User: The target is a Cytochrome C Planctomycete-type domain-containing protein from a Terriglobia bacterium.

Target sequence: MRLALFLFAAPLFAKVNFVRDVKPILETYCVRCHGDERAMKHFRVDRKEWAMRRITPGNPDDSTLYLSAKTGFMPPGPEKIPPERLETLRRWIAEGARWPKNLQLRPAPR

Starting minibinder sequence: MFLRLFELVTKIVVSAMEGDYDAARKYLKQAKKELKRKEEAEKRKGSNSPKSKSARRILEKFRNSLEDLELDLKER

A model of the two together, with the target as the first chain:
Amino acid sequence: MRLALFLFAAPLFAKVNFVRDVKPILETYCVRCHGDERAMKHFRVDRKEWAMRRITPGNPDDSTLYLSAKTGFMPPGPEKIPPERLETLRRWIAEGARWPKNLQLRPAPR
Amino acid sequence: MFLRLFELVTKIVVSAMEGDYDAARKYLKQAKKELKRKEEAEKRKGSNSPKSKSARRILEKFRNSLEDLELDLKER
Repeated sequence: MRLALFLFAAPLFAKVNFVRDVKPILETYCVRCHGDERAMKHFRVDRKEWAMRRITPGNPDDSTLYLSAKTGFMPPGPEKIPPERLETLRRWIAEGARWPKNLQLRPAPR
Repeated sequence: MFLRLFELVTKIVVSAMEGDYDAARKYLKQAKKELKRKEEAEKRKGSNSPKSKSARRILEKFRNSLEDLELDLKER
């Protein structure tokens, strides 16, 4: 009985938090090429307004940012986004892709 | 689906990051041609199914991406 009640607990219904959950993923895998001084100015992902051009809020399957990561084309090279982090990005977009105003991402150290 | 477009966008970005802007512009030209082909194919289908609506939204995202990349390459 007590074990069955524990199985019905819903600790996984918390909404994805951008700063806690999404920012680290984008900074680790995306911003080093899309957010430093050599990044293409209008194709950045370190700023909300440019990243949202790759995102359809509420619809991860229509969001080219997510699809490029899921297919493995981004990031280029051998280091790919792990499946659990891909799922976090998917959930974030499905929940509306909330991004705090004026929060800019920083590139990960090289 | 759309794998060619994802590949071409990746090649544009990688070439530009390497400083090979002539290669990036060459891939951009190819991406524009591929996008136009896919957009015309969807228009010819004329479908309003959920799958076709999704495809058109994805193609719009690619169009926005190629416009953004073209602006950046003109500055180079």

All structures and effects on binding discussed here are computed predictions, not laboratory measurements.

What does the binder mutation R57F do?

Model: R57, on binder helix 3, rests against target D62 and forms a salt bridge with it. The variant is predicted to bind worse. Phenylalanine still touches the aspartate but cannot pair with its charge, which probably explains the loss.

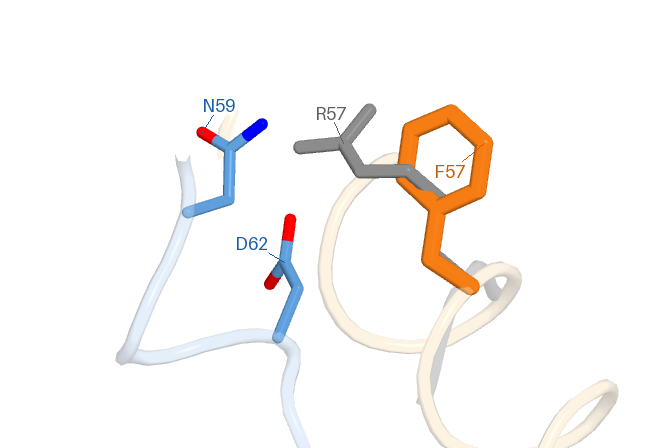
R57F is shown near target N59 and D62, with the old side chain gray, the new one orange and target residues blue. Dashes in these pictures mark polar contacts in a single prediction; the text counts only contacts that most of the models share.

User: What about K61W?

Model: Binder K61 lies against target I55, T56 and T64 and hydrogen bonds to the I55 backbone. The mutation is predicted to be strongly deleterious. No reliable binding pose emerges, perhaps because a bulky ring cannot replace a slender chain with a polar tip.

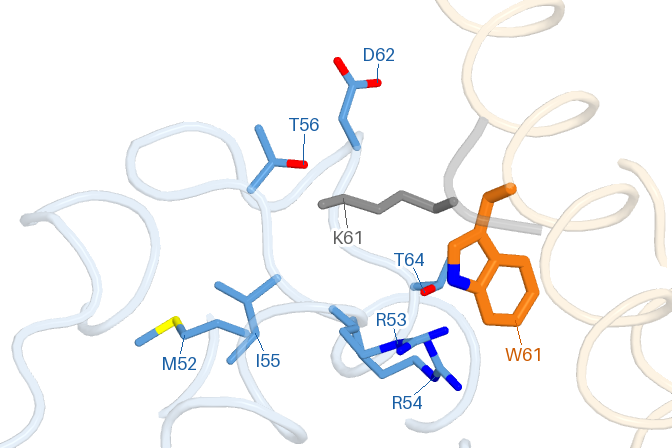
K61W is shown with target residues including I55, T56 and T64.

User: And S65Y?

Model: Binder S65 touches target F43 and hydrogen bonds to target R54. Tyrosine is predicted to destabilize the complex. It keeps both interactions, but binder D68 stops packing against target R53, suggesting that the large ring disturbs its neighbors.

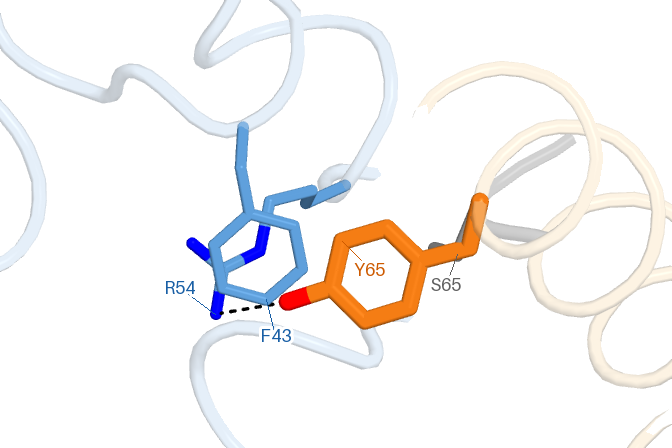
S65Y is shown beside target F43 and R54.

User: How does E67M/D72M fare?

Model: Binder E67 has no consistent partner, while D72 sits against target M40, K41 and H42, hydrogen bonding to the backbone of the latter two and to the histidine side chain. The pair is predicted to bind worse. Binder M72 touches target M40 and H42 without those bonds, and binder A16, L69 and L73 lose contact with M40. The missing hydrogen bonds may matter, though neither mutation is isolated.

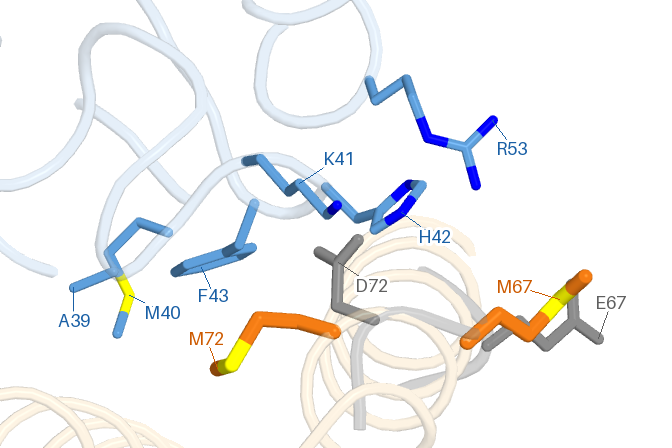
E67M/D72M is shown with target A39 through F43 and R53.

User: What happens with D68F/L69E?

Model: Binder D68 touches target H42 and forms salt bridges with R53 and R54, while binder L69 contacts target M40 and F43. Predicted binding is far worse, and the variant has no dependable pose. Added bulk at 68 or a charge facing hydrophobic residues at 69 could be responsible.

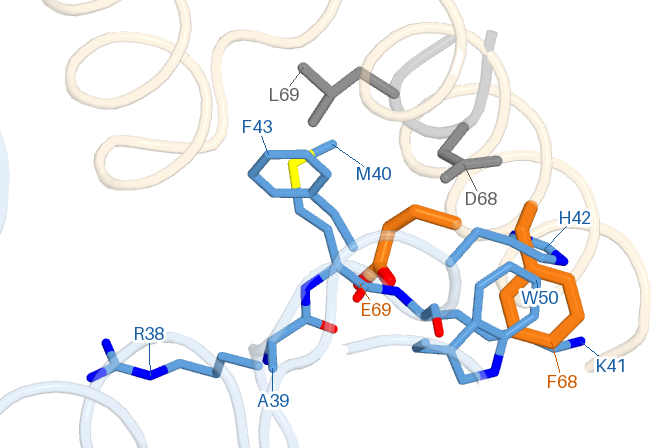
D68F/L69E is laid onto the earlier design's pose, near target R38 through F43 and W50.

User: What about D68E alone?

Model: The original aspartate packs against target H42 and R53 and pairs with both R53 and R54. Lengthening it is predicted to be deleterious. Glutamate keeps both salt bridges but loses the packing against R53, so fit seems to matter beyond charge.

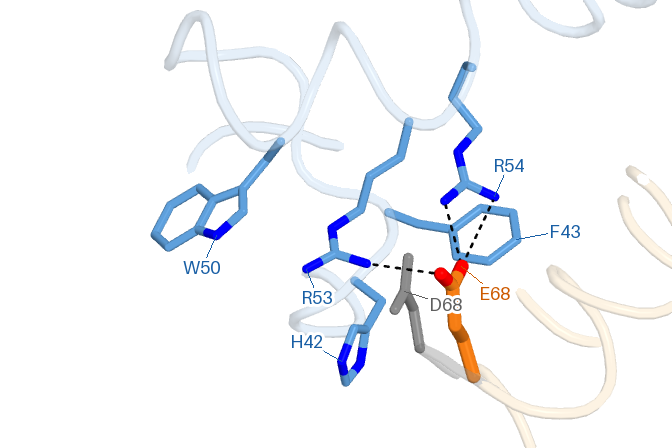
D68E is shown with target residues including H42, R53 and R54.

User: And D72K?

Model: Binder D72 hydrogen bonds to the target loop at K41 and H42. Lysine is predicted to destabilize the complex severely, leaving no trustworthy pose. A long, positive side chain probably suits neither the loop's backbone NH groups nor its lysine.

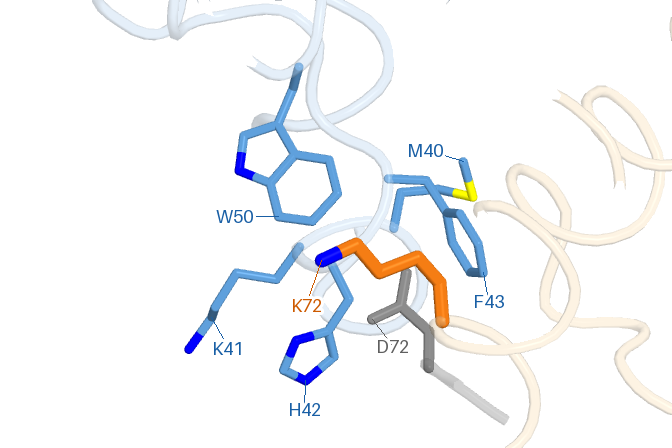
D72K is shown with target M40 through F43 and W50.

User: What does F6I do?

Model: F6, on binder helix 1, nestles against target T64, L67, S68 and F73. The mutation is predicted to be neutral and is not kept. Isoleucine reaches all of these except T64, so a smaller hydrophobic residue appears sufficient.

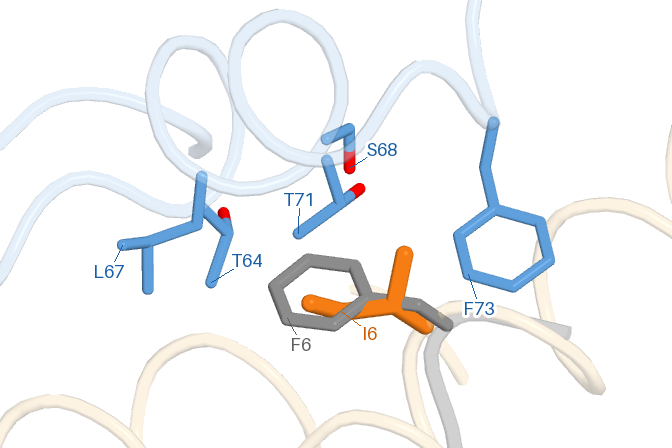
F6I is shown among target T64, L67, S68, T71 and F73.

User: How about K61W/D72Y?

Model: Binder K61 bonds to the target backbone at I55, and binder D72 does so at K41 and H42. This variant is predicted to bind much worse and cannot be placed with confidence. K61W alone behaves the same way, so the tyrosine's effect is unknown.

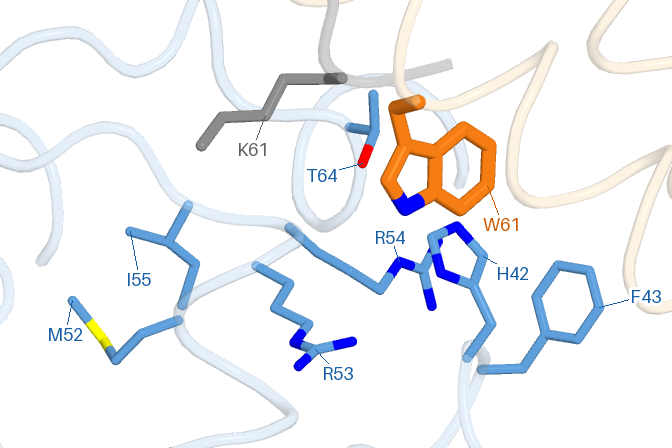
K61W is shown with target residues including R54, I55 and T64.

User: What about T10S?

Model: T10, on binder helix 1, leans on target M74. Serine is predicted to be beneficial, and this variant becomes the best design so far. Binder S10 hydrogen bonds to the backbone of target F73, and binder D68 gains contact with target F43. Removing the methyl group may let the hydroxyl turn toward that backbone.

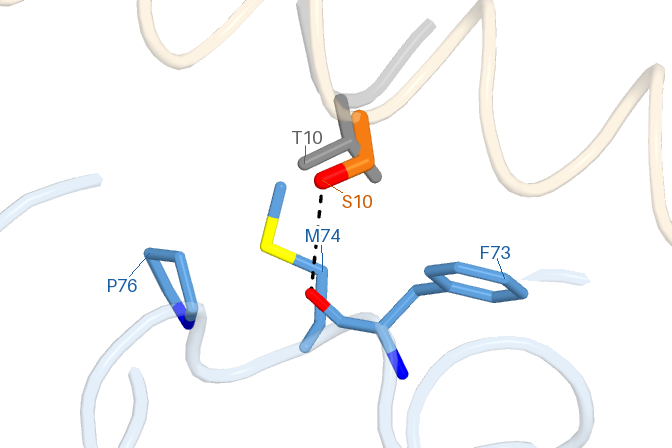
T10S is shown beside target F73, M74 and P76.

User: With T10S carried forward, what does I58N/L71A do?

Model: In this design, binder I58 only grazes target D61 and D62, and binder L71 has no lasting contact. The pair is predicted to be strongly deleterious. Binder N58 hydrogen bonds to target D62 and the D61 backbone, binder A71 has no steady partner, and binder V9 loses target F43. These contacts do not readily explain so large a drop.

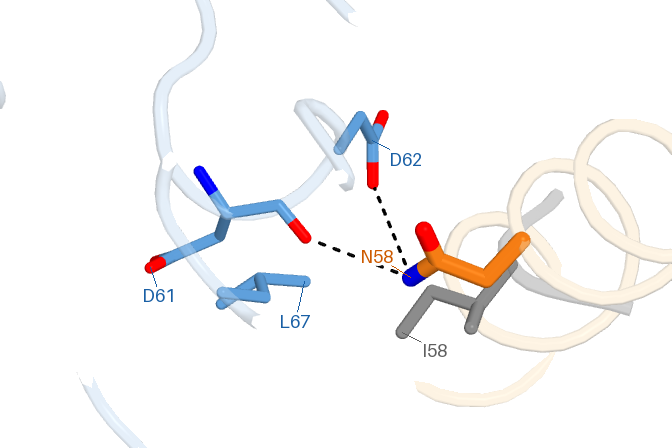
I58N is shown near target D61, D62 and L67.

User: And A16M/L69V?

Model: Binder A16 and L69 both touch target M40, and L69 also meets target F43. The variant is predicted to bind far better, so both mutations join T10S in the best design so far. Binder M16 just brushes target A39 and M40, while binder V69 keeps only F43. Enlarging one side chain while shrinking the other might seat the loop better, but the contacts neither explain the gain nor show which mutation supplies it.

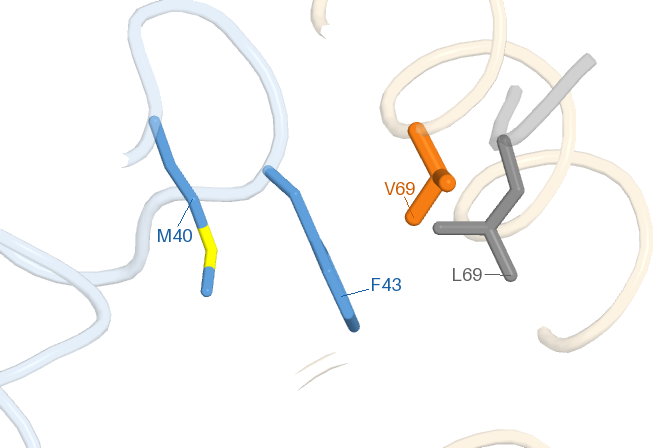
L69V is shown next to target M40 and F43.

User: On that background, what does D68A do?

Model: Binder D68 now touches target H42, F43 and R53, with salt bridges to R53 and R54. Alanine is predicted to be neutral and is not adopted. It retains H42 and F43 but neither salt bridge, so those bridges appear dispensable here. New hydrogen bonds from binder N64 to target R54 and binder K61 to target T56 may compensate, although K61 loses its bonds to the target backbone.

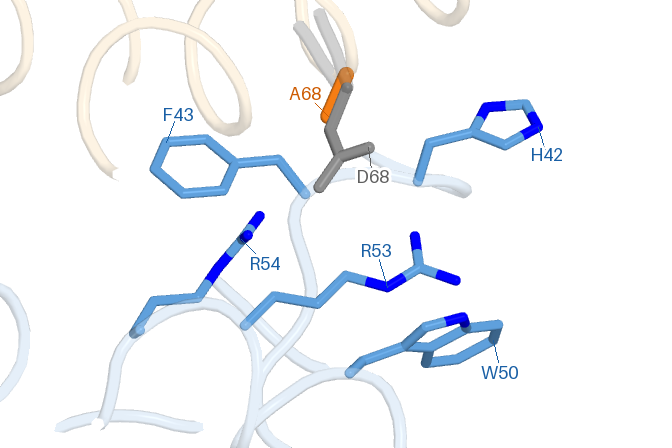
D68A is shown with target H42, F43, W50, R53 and R54.

User: What about L71M?

Model: Binder L71 touches target H42 in the best design so far. Predicted binding is essentially unchanged, and leucine stays. Methionine makes the same contact, which suggests either hydrophobic chain serves.

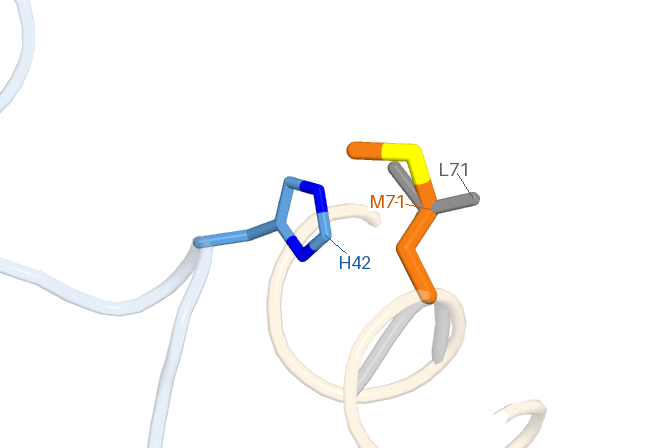
L71M is shown beside target H42.

User: How does D72S fare?

Model: Binder D72 lies against target M40, K41 and H42, bonding to the histidine and to the backbone from K41 through F43. Serine is predicted to be neutral, so aspartate remains. Of those interactions, only a bond to the H42 backbone survives. A small polar residue that still engages the loop may be enough in this design.

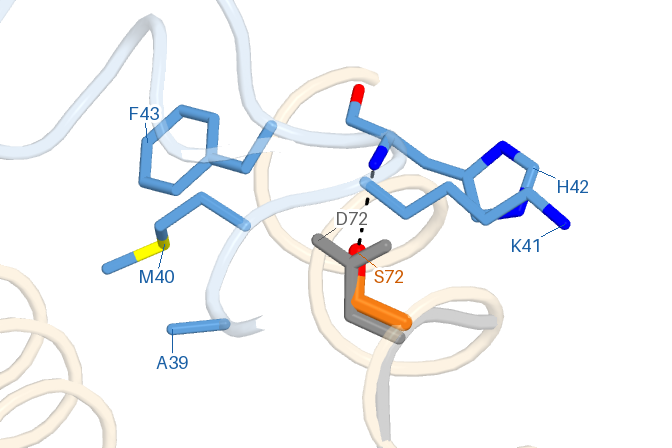
D72S is shown along target A39 through F43.

User: And S65E?

Model: Binder S65 still contacts target F43 and bonds to target R54. Glutamate is predicted to neither stabilize nor destabilize the complex appreciably, and is not retained. It keeps F43 and bonds to target T64 instead, perhaps finding room more easily than a rigid tyrosine ring.

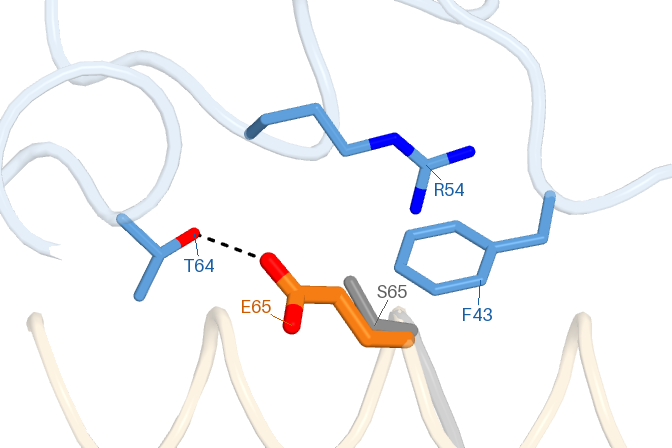
S65E is shown with target F43, R54 and T64.

User: What happens with D68E/E75Q?

Model: Binder D68 forms salt bridges with target R53 and R54, and binder E75 forms one with target K41. Together the mutations are predicted to destabilize the complex greatly. Binder E68 touches and hydrogen bonds to target H42, binder Q75 has no steady partner, and those salt bridges vanish. Binder F6 also loses target F73. D68E is unfavorable alone in the starting design, so it may contribute, but its share here is unclear.

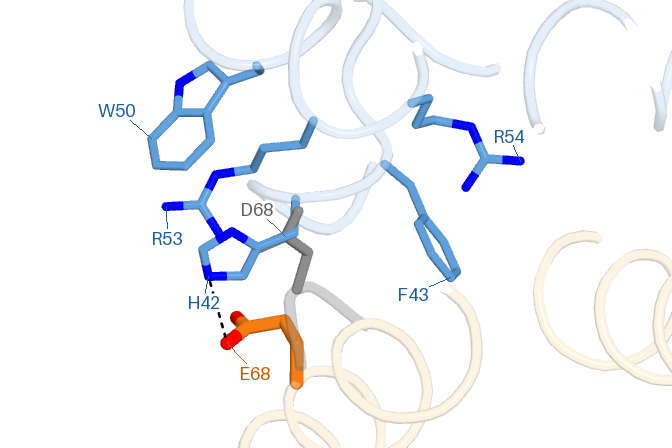
D68E is shown among target H42, F43, W50, R53 and R54.

User: What about D68T?

Model: Binder D68 sits against target H42, F43 and R53 and pairs with R53 and R54. The threonine variant is predicted to bind worse. It keeps H42 and F43 and loses the salt bridges, much as the neutral alanine does, so contacts do not explain the difference. Its branched shape may fit less comfortably.

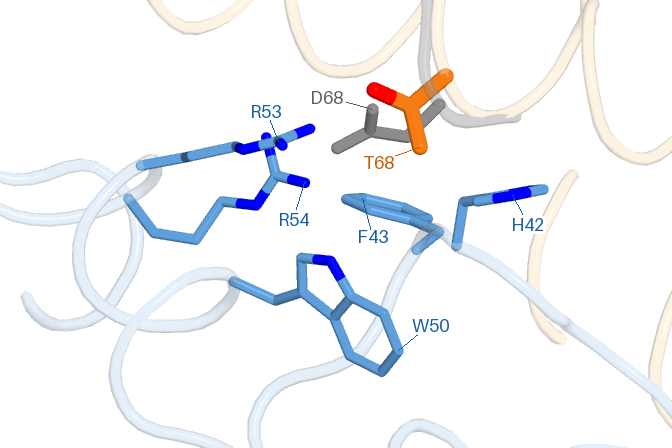
D68T is shown near target H42, F43, W50, R53 and R54.

User: Which design is best overall, and what does this target want from a binder?

Model: The best is T10S/A16M/L69V, which is predicted to bind far better than the starting design and has a confidently modelled interface.

Final sequence: MFLRLFELVSKIVVSMMEGDYDAARKYLKQAKKELKRKEEAEKRKGSNSPKSKSARRILEKFRNSLEDVELDLKER

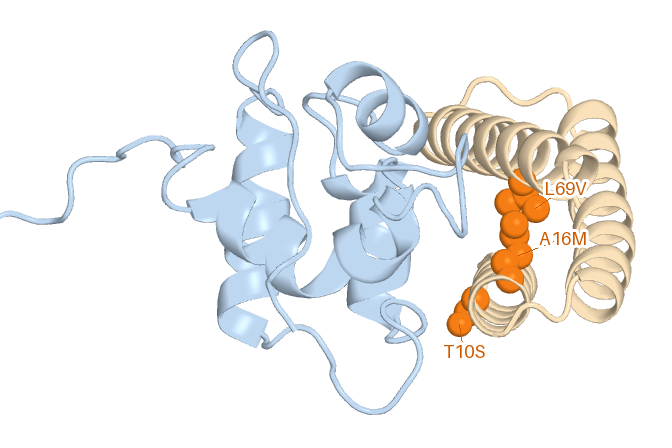
The final complex is shown with the target pale blue, the binder pale orange and the side chains of T10S/A16M/L69V as orange spheres.

The predictions favor a largely hydrophobic face on binder helix 1, where L3, F6, V9, V13, V14 and M17 cover a target surface that includes F43, L67, F73 and M74. Position 6 accepts phenylalanine or isoleucine, and position 10 prefers a serine that reaches the target backbone. Methionine at 16 and valine at 69 are favored as a pair near target M40 and F43.

On helix 3, they favor polar partners: binder R57 for target D62, a slender K61 for the target backbone around I55, and aspartate or serine at 72 for the target's H42 loop. Binder position 68 does best with aspartate or alanine, 65 takes serine or glutamate, and 71 takes leucine or methionine.

The predictions argue against the aromatic replacements R57F, K61W and S65Y, against lysine at 72, and against glutamate or threonine at 68. They also disfavor E67M/D72M, D68F/L69E, I58N/L71A and D68E/E75Q as pairs. Along this helix, side-chain size and shape appear to matter alongside charge, and extra hydrogen bonds do not guarantee better predicted binding.